Student: The target is acyl carrier protein 2 from Gammaproteobacteria: MDDIETRVRKLVAARFGVEECDIRLDSDFRNDFGAESLEVVELVMALEAEFGVEIADDDAERIETVRQAIDYLEEAVPT

The starting antibody Fv, numbered sequentially along each chain, is: VH: QVQLQQSGAELVKPGASVKLSCKASGYGSFTTNIYWVKQRPGQGLEWIGEIDPGNGKTNFNEKFKSKATLTVDKSSSTAYMQLSSLTSEDSAVYYCTRGRIMGYWGQGTLVTVSA VL: DIQMTQSPASLSVSVGETVTITCRASENIGRYLAWYQQKQGKSPQLLVYAVHLLADGVPSRFSGSGSGTQYSLKINSLQSEDFGSYYCQHFSSGSTTFGGGTKLEIK

A model of the two together, with the target as the first chain:
């Protein structure tokens, strides 16, 4: 079973067409991967589906980097 | 910027099949699901199905499961929809789109089924 | 499957008026809702996504609102270029469905 960071890296890599090794924790979806705002919203929705969680609108707005996504999921996903 | 270019209009006879294409271009253009949408003249939008260009997995509106076949060619960044056993009810404009939030639309392909 | 009931089916209004189009989902769809505009003879275009977020280039006279099962698209100070058809869309599960559409005609 892959840990949360590994699963997030795979999902981000696939969605933005980048290599997993090119993803840093401080990578910003808009600034570093060229995502438009709707694409960031789609990413958050893909994370909800992947991890079986519901991400509240306020929390979704704060997820702008890979680190922020991982940190949120580590608190939200049951161990 | 993502662009979707669809194949030209089709005039076909009842009972035939047709294969429509949707070529994606632009940065990251072929990394998320491609959706297909039907619009009959003067009518609304109907979702047909979607395909994941990475692994070819499909998901269909139940109404279209036996009508439409979706495929991709990753080397050309092109998605295809084949419509089979055509009837007059299949006469419509068919759009391809990219993403669950459909921010990118092809120009549409008119299919006319005429006896 | 989630049904989307959109109203009104058509609407005739004057330039400068305010218009509200509604969409009701048969079950809770949360923020998984978008609105599209389709001008005569053109492809649909994204207007609003995630209930209230405007797509790039969409004028601020458009706004989206709602939650749960009830959603609205509002057009303030209608312009002549706003005529056409409008559709809501849900995408909250493994499927998606459009509302039946609203044809907006300018008096």
């Amino acid at each position: 079973m892959d840990d949360i960071e590994t699963r997030v890296r795979k999902l981000v890599a696939a969605r933005f067409g980048v290599e997993e090794c090119d993803i840093r924790l401080d990578s910003d979806f808009r600034n570093d991967f060229g995502a438009e705002s709707l694409e960031v919203v789609e990413l958050v929705m893909a994370l909800e589906a992947e991890f079986g969680v519901e991400i509240a609108d306020d929390d979704a707005e704060r997820i702008e980097t890979v680190r922020q996504a991982i940190d949120y999921l580590e608190e939200a996903v049951p161990t | 910027q993502v662009q979707l270019q669809q194949s030209g209009a089709e005039l076909v006879k009842p009972g035939a099949s047709v294969k429509l294409s949707c070529k994606a271009s632009g940065y990251g253009s072929f990394t998320t699901n491609i959706y297909w949408v039907k619009q009959r003249p003067g009518q609304g939008l109907e979702w047909i199905g979607e395909i994941d260009p990475g692994n070819g997995k499909t998901n269909f509106n139940e109404k279209f499961k036996s009508k439409a076949t979706l495929t991709v060619d990753k080397s050309s960044s092109t998605a295809y929809m084949q419509l089979s056993s055509l009837t007059s009810e299949d006469s419509a404009v068919y759009y391809c789109t990219r993403g669950r939030i459909m921010g990118y639309w092809g120009q549409g392909t008119l299919v006319t089924v005429s006896a | 499957d989630i049904q989307m009931t959109q109203s009104p089916a058509s609407l005739s209004v004057s330039v400068g008026e305010t218009v509200t189009i509604t969409c009701r989902a048969s079950e809770n769809i949360g923020r998984y809702l978008a609105w599209y505009q389709q001008k005569q003879g053109k492809s649909p275009q994204l207007l609003v996504y995630a209930v209230h977020l405007l797509a790039d280039g969409v004028p601020s006279r458009f706004s989206g609102s709602g939650s749960g099962t009830q959603y609205s698209l509002k057009i303030n100070s209608l312009q002549s270029e706003d005529f056409g058809s409008y559709y809501c869309q849900h995408f909250s599960s493994g499927s998606t469905t459009f509302g039946g559409g609203t044809k907006l005609e300018i008096k």

Tutor: All structures and binding effects here are computed estimates that experiments would need to confirm.

Student: Suppose light-chain S93Y were present. Would this become a poorer binder?

Tutor: No, it is predicted to be about as good. Ser93, in CDR-L3, has no stable contact. Tyrosine lies against target Ala46 and Ala49 and hydrogen-bonds to the Ala46 backbone, without evident benefit. The starting design remains the reference.

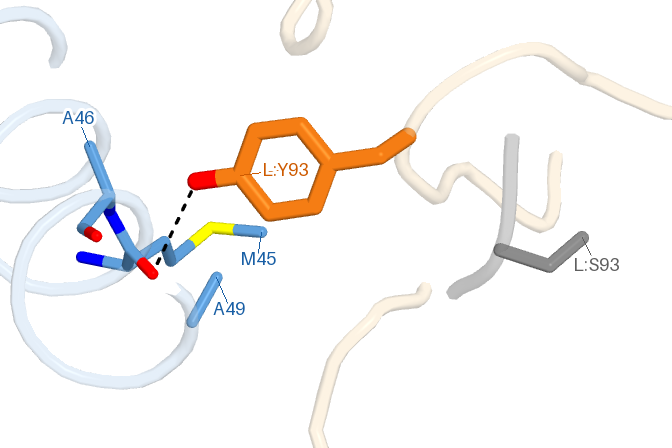
Light-chain S93Y near target Met45, Ala46 and Ala49, with the old binder overlaid on the new pose (old side chain gray, new orange, target blue). Dashes in these pictures mark polar contacts in a single prediction; the text counts only contacts that most of the models share.

Student: Is the variant with heavy-chain G103L + light-chain Y49F going to bind worse?

Tutor: Yes, far worse in the prediction. Gly103, in CDR-H3, grazes target Leu38, while framework Tyr49 rests on target Leu38 and Val41 and hydrogen-bonds to the Leu38 backbone. The variant cannot be placed reliably, and this trial cannot separate the added bulk from the missing hydroxyl.

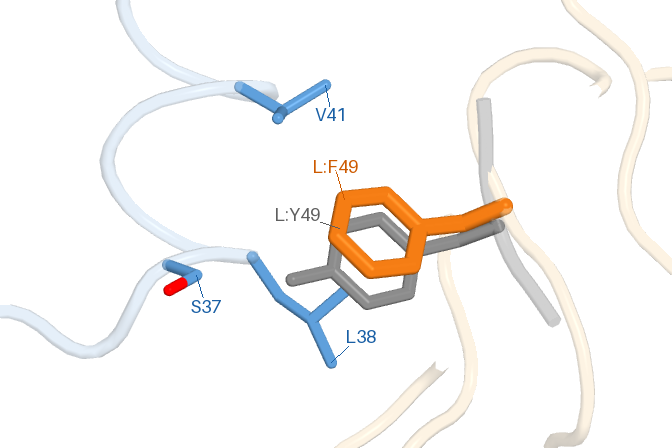
Light-chain Y49F with target Ser37, Leu38 and Val41.

Student: If heavy-chain G103L + light-chain R31K were made, would you expect stronger or weaker binding?

Tutor: Much weaker, by the prediction. Arg31, in CDR-L1, touches target Met45 and forms a salt bridge with target Asp57. Lysine keeps the charge, but again no trustworthy pose emerges. G103L is common to both trials, so I suspect leucine does not fit, though it is never tested alone.

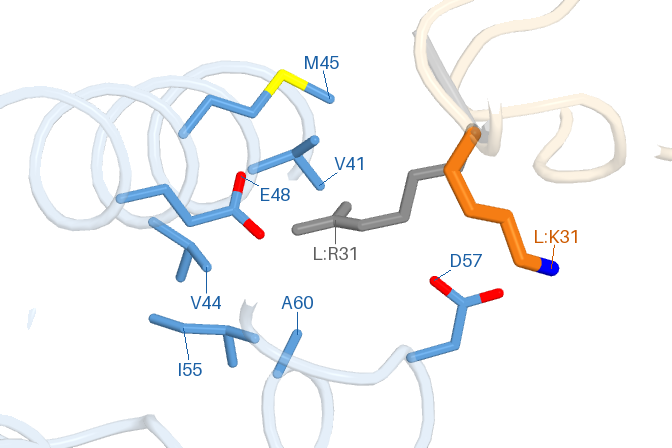
Light-chain R31K overlaid on the earlier design's pose, near target Met45, Glu48 and Asp57.

Student: Should I prioritize light-chain R31N when choosing binders to make?

Tutor: No, predicted binding falls. Asparagine hydrogen-bonds to target Asp57 but gives up the salt bridge and the Met45 contact, and light-chain Tyr49 loses its hydrogen bond. This acidic patch seems to prefer a long, positive side chain.

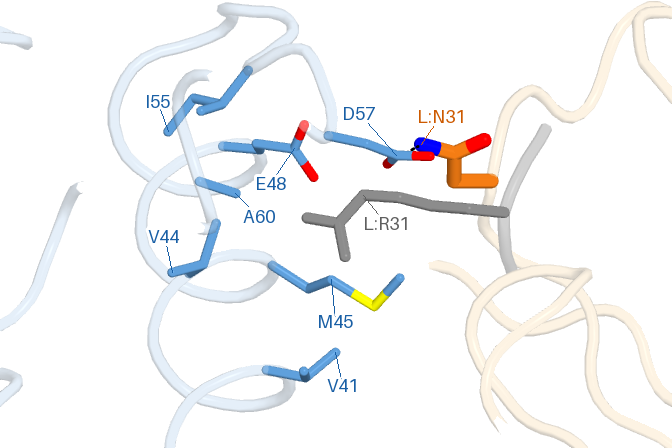
Light-chain R31N near target Met45, Glu48 and Asp57.

Student: Suppose we had heavy-chain T32W + R100L. Would the binder be poorer?

Tutor: No, it is predicted to be better, and becomes the reference. Thr32, in CDR-H1, only brushes target Arg15. Tryptophan spreads its broad ring over target Arg15, Glu42 and Leu43 and hydrogen-bonds to the Arg15 backbone. Heavy-chain Thr31 and Asp52 also gain contacts with Arg15, although light-chain Tyr49 loses its hydrogen bond. In CDR-H3, Leu100 keeps arginine's bond to target Glu42, which uses the binder's backbone. The contacts point toward tryptophan, but the mutations share the credit.

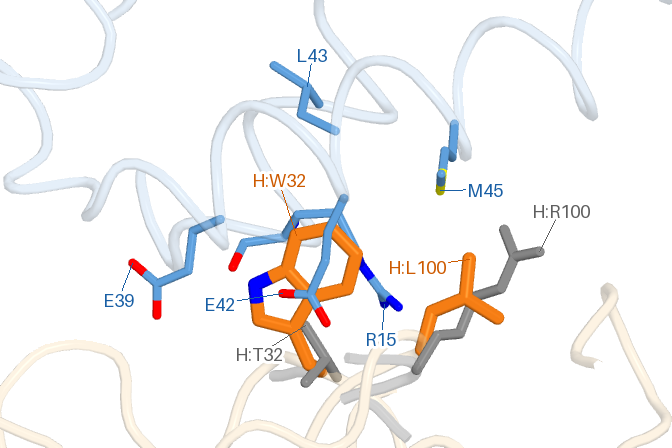
Heavy-chain T32W + R100L with target Arg15, Glu39, Glu42, Leu43 and Met45.

Student: Will heavy-chain L100A + light-chain S93Y bind worse?

Tutor: No, the prediction is better, so this pair joins the reference. Ala100 keeps the backbone bond and settles against target Glu42, while Tyr93 just reaches target Met45 and Ala49. Heavy-chain Tyr104 gains a hydrogen bond to target Glu36, and light-chain Arg31 loses contacts with Met45 and Glu48. S93Y was neutral earlier, but in a different background, so I cannot credit alanine alone.

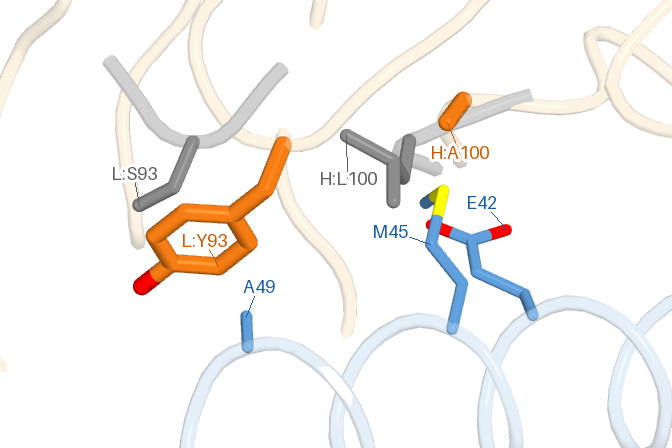
Heavy-chain L100A + light-chain S93Y with target Glu42, Met45 and Ala49.

Student: Would you call heavy-chain A100Y a stronger or weaker binder?

Tutor: Weaker, as modelled. Tyrosine keeps the Glu42 contacts and adds target Met45 and Ala46. However, heavy-chain Trp32 comes away from target Phe16 and Glu39, and heavy-chain Asn33 loses a hydrogen bond to Arg15. A large ring here may unseat the neighboring loop.

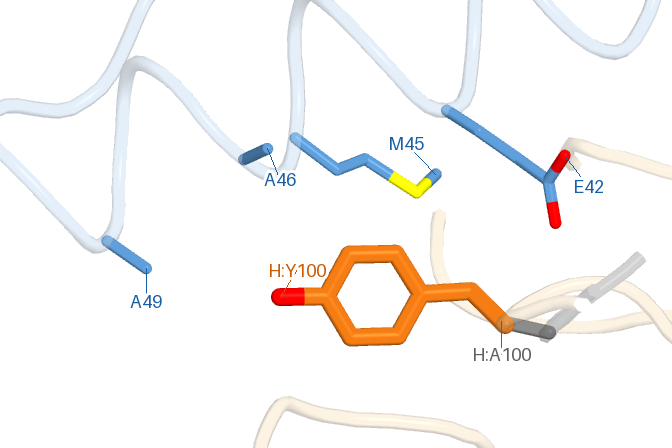
Heavy-chain A100Y with target Glu42, Met45, Ala46 and Ala49.

Student: Does heavy-chain T31S + light-chain S92D deserve priority?

Tutor: No, binding is expected to fall. Thr31 rests on target Arg15 and hydrogen-bonds with it, whereas serine retains only the bond to the Arg15 backbone. Heavy-chain Asn33 and Asp52 also release Arg15. In CDR-L3, Ser92 skims target Met45, while aspartate has no lasting partner and brings negative charge toward an acidic surface. Either mutation could be responsible.

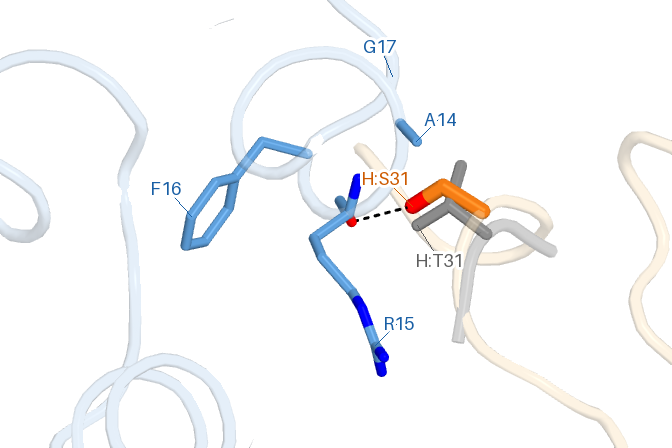
Heavy-chain T31S with target Ala14, Arg15, Phe16 and Gly17.

Student: Suppose heavy-chain T31Q + R98S were present. Would binding be poorer?

Tutor: Yes, far poorer by the prediction. Gln31 gives up threonine's hold on target Arg15 and only brushes nearby residues. Ser98, short and neutral, cannot replace arginine's salt bridge from CDR-H3 to target Glu39. Heavy-chain Trp32 loses several contacts too. The damage cannot be assigned to one mutation.

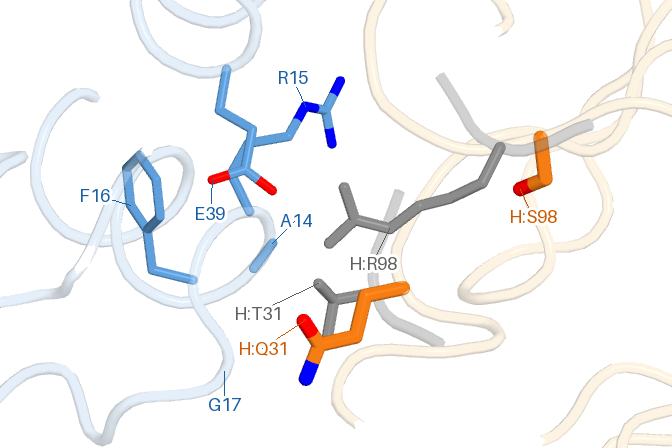
Heavy-chain T31Q + R98S with target Ala14, Arg15, Phe16, Gly17 and Glu39.

Student: Is the light-chain F91V variant going to bind worse?

Tutor: No, it is computed to bind better, and is carried forward as the reference. Both side chains sit against target Met45 from CDR-L3. Light-chain Arg31 regains a salt bridge with target Glu48, while heavy-chain Asn33 loses its Arg15 bond. That exchange also appears in weaker variants, so the contacts do not explain the gain. Perhaps the smaller hydrophobic group fits more comfortably.

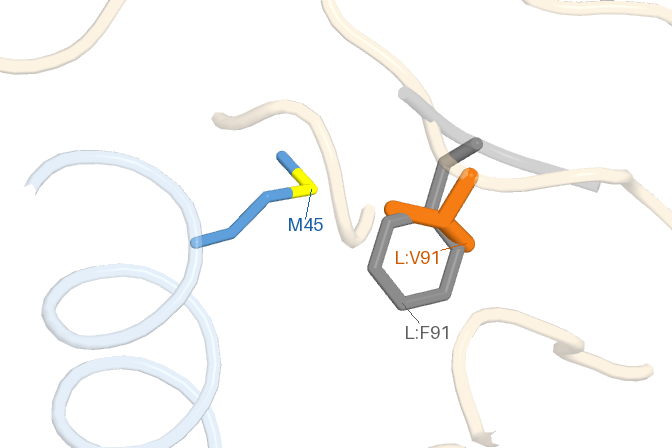
Light-chain F91V with target Met45.

Student: If heavy-chain W32Y + light-chain Y93T were made, would the result be stronger or weaker?

Tutor: Far weaker in the prediction. Trp32 covers target Arg15, Phe16, Glu39, Glu42 and Leu43, but tyrosine keeps only the glutamates. Heavy-chain Thr31 and Asp52 also lose Arg15 contacts. In the current reference, Tyr93 hydrogen-bonds to target Glu42 and lies over Met45 and Ala46, whereas threonine scarcely reaches Met45. Both positions lose coverage.

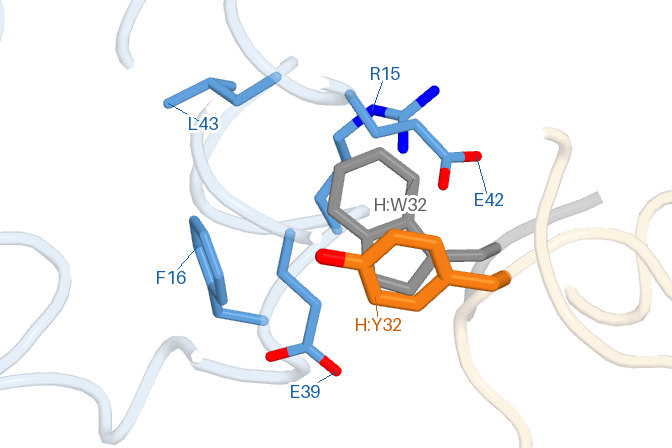
Heavy-chain W32Y with target Arg15, Phe16, Glu39, Glu42 and Leu43.

Student: Should I prioritize light-chain R31G + Y93Q?

Tutor: No, predicted binding drops sharply. Arg31 bridges target Glu48 and Asp57 and hydrogen-bonds to the Ile55 backbone, and glycine has no side chain to do any of that. Gln93 makes only glancing contact, without tyrosine's broad packing or its Glu42 bond. Both losses plausibly contribute.

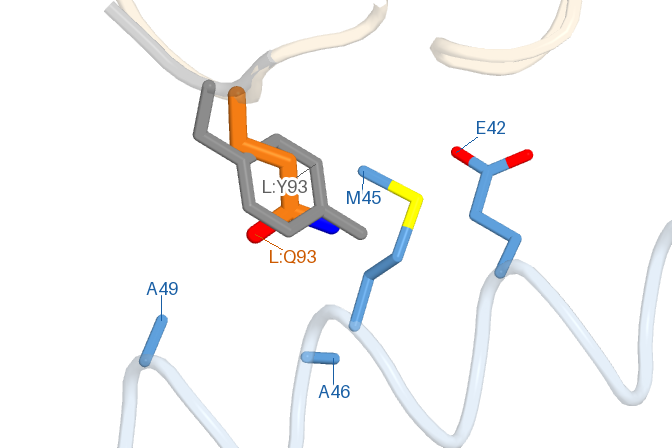
Light-chain Y93Q with target Glu42, Met45, Ala46 and Ala49.

Student: Suppose heavy-chain D52N were present. Would this be a poorer binder?

Tutor: Yes, it is predicted to be much poorer. Asp52, in CDR-H2, forms a salt bridge with target Arg15. Asparagine has nearly the same shape but no charge, and makes no stable contact. Heavy-chain Thr31 also loses its backbone bond to Arg15. This single mutation suggests that the negative charge helps organize the whole patch.

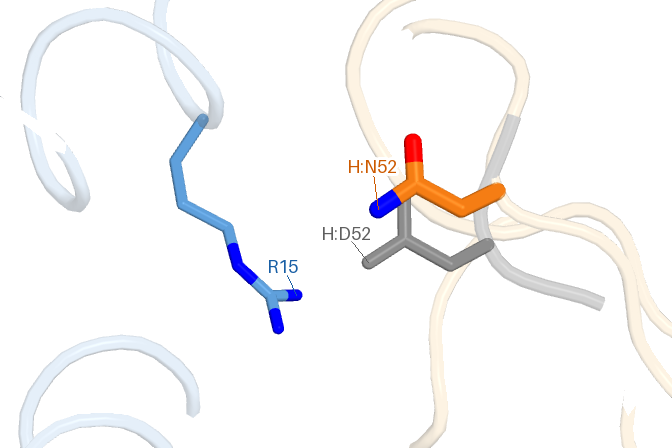
Heavy-chain D52N with target Arg15.

Student: Will heavy-chain T31G + light-chain Y49F bind worse?

Tutor: No, about equally as modelled, and the reference stays. Gly31 loses threonine's bonds and only skims target Ala14 and Arg15. Phe49 lacks tyrosine's hydrogen bond but still covers target Ser37, Leu38 and Val41. Neither threonine nor the tyrosine hydroxyl looks essential here, which strengthens the suspicion against heavy-chain G103L.

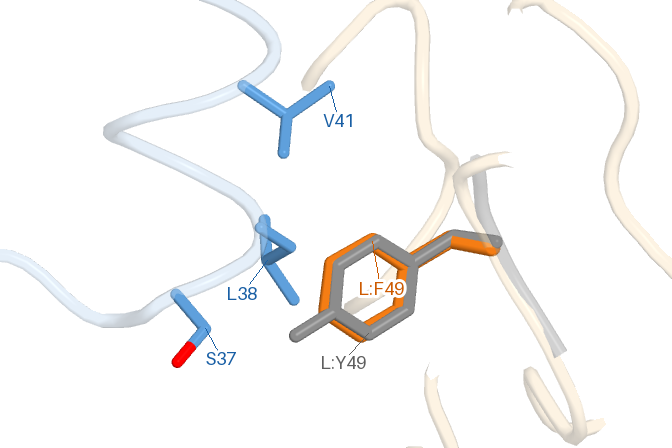
Light-chain Y49F with target Ser37, Leu38 and Val41.

Student: Would light-chain R31W + Y49M give a stronger or weaker binder?

Tutor: A far weaker one, by the prediction. Trp31 lies against target Val41, Val44, Met45 and Glu48, but forfeits arginine's salt bridges. Met49 keeps target Ser37 and Leu38 while losing Val41 and the hydrogen bond. The new hydrophobic contact apparently cannot make up for the combined losses.

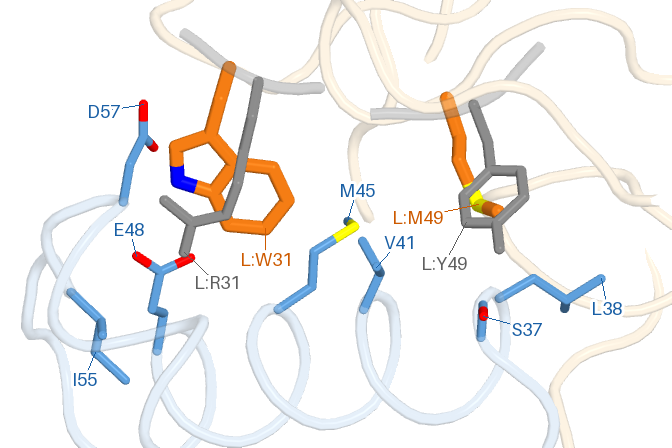
Light-chain R31W + Y49M with target Leu38, Val41, Met45, Glu48 and Asp57.

Student: Should heavy-chain I101L + light-chain Y49I be a priority?

Tutor: No, computed binding falls steeply. In CDR-H3, Leu101 keeps isoleucine's packing on target Leu38, Val41 and Glu42 and adds Met45, but loses the backbone bond to Glu42. Ile49 loses target Ser37 and the bond to Leu38. Several other binder tyrosines shed contacts, suggesting that shape matters as well as hydrophobicity, though neither mutation is isolated.

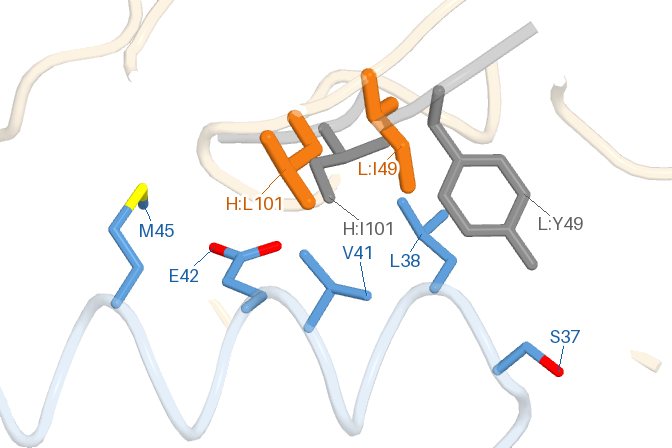
Heavy-chain I101L + light-chain Y49I with target Ser37, Leu38, Val41, Glu42 and Met45.

Student: Suppose heavy-chain W32Y were the only mutation. Would binding be poorer?

Tutor: Yes, it is predicted to be poorer. Tyrosine touches target Arg15, Glu39 and Glu42 but misses Phe16, Leu43 and the bond to the Arg15 backbone. Heavy-chain Asp52 loses its salt bridge as well, so the larger tryptophan seems to support that network. The fall is smaller than with light-chain Y93T added, implying that Tyr93 contributes too.

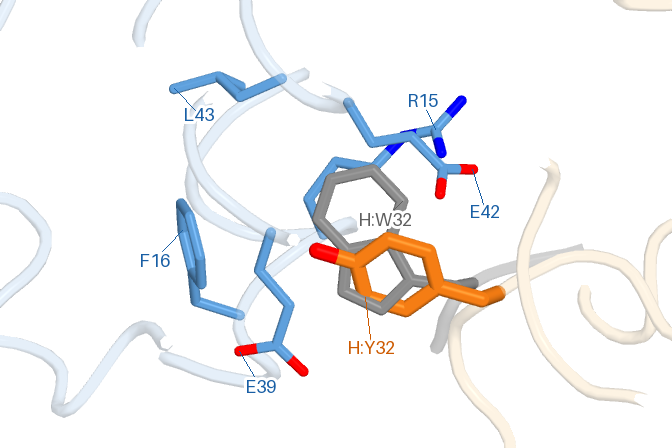
Heavy-chain W32Y with target Arg15, Phe16, Glu39, Glu42 and Leu43.

Student: Which design is best overall?

Tutor: The one carrying heavy-chain T32W + R100A and light-chain F91V + S93Y. It has a confidently modelled interface and is predicted to bind far better than the start: VH: QVQLQQSGAELVKPGASVKLSCKASGYGSFTWNIYWVKQRPGQGLEWIGEIDPGNGKTNFNEKFKSKATLTVDKSSSTAYMQLSSLTSEDSAVYYCTRGAIMGYWGQGTLVTVSA VL: DIQMTQSPASLSVSVGETVTITCRASENIGRYLAWYQQKQGKSPQLLVYAVHLLADGVPSRFSGSGSGTQYSLKINSLQSEDFGSYYCQHVSYGSTTFGGGTKLEIK

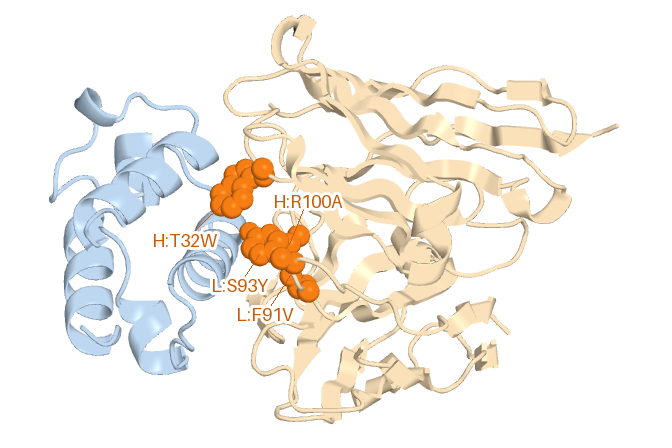
The final complex, with the target pale blue, the binder pale orange and side chains that differ from the start as orange spheres.

Student: What does this target want from a binder?

Tutor: The predictions favor matched charges around a closely fitted hydrophobic center. Target Arg15 wants negative heavy-chain Asp52, with heavy-chain Trp32 covering it and reaching Phe16 and Leu43. Target Glu48 and Asp57 want the long, positive light-chain Arg31. Heavy-chain Arg98 pairs with target Glu39, though its role is not isolated.

In the center, the predictions favor keeping heavy-chain Ile101 and an aromatic ring at light-chain 49 against target Leu38 and Val41. Around target Glu42 and Met45, they favor small heavy-chain Ala100, compact light-chain Val91 and the reach of light-chain Tyr93.

Avoid neutralizing the salt bridges, shrinking heavy-chain Trp32, or placing a large ring at heavy-chain 100 and, probably, leucine at heavy-chain 103. Added contacts are not enough to improve predicted binding when they displace those already holding the interface together.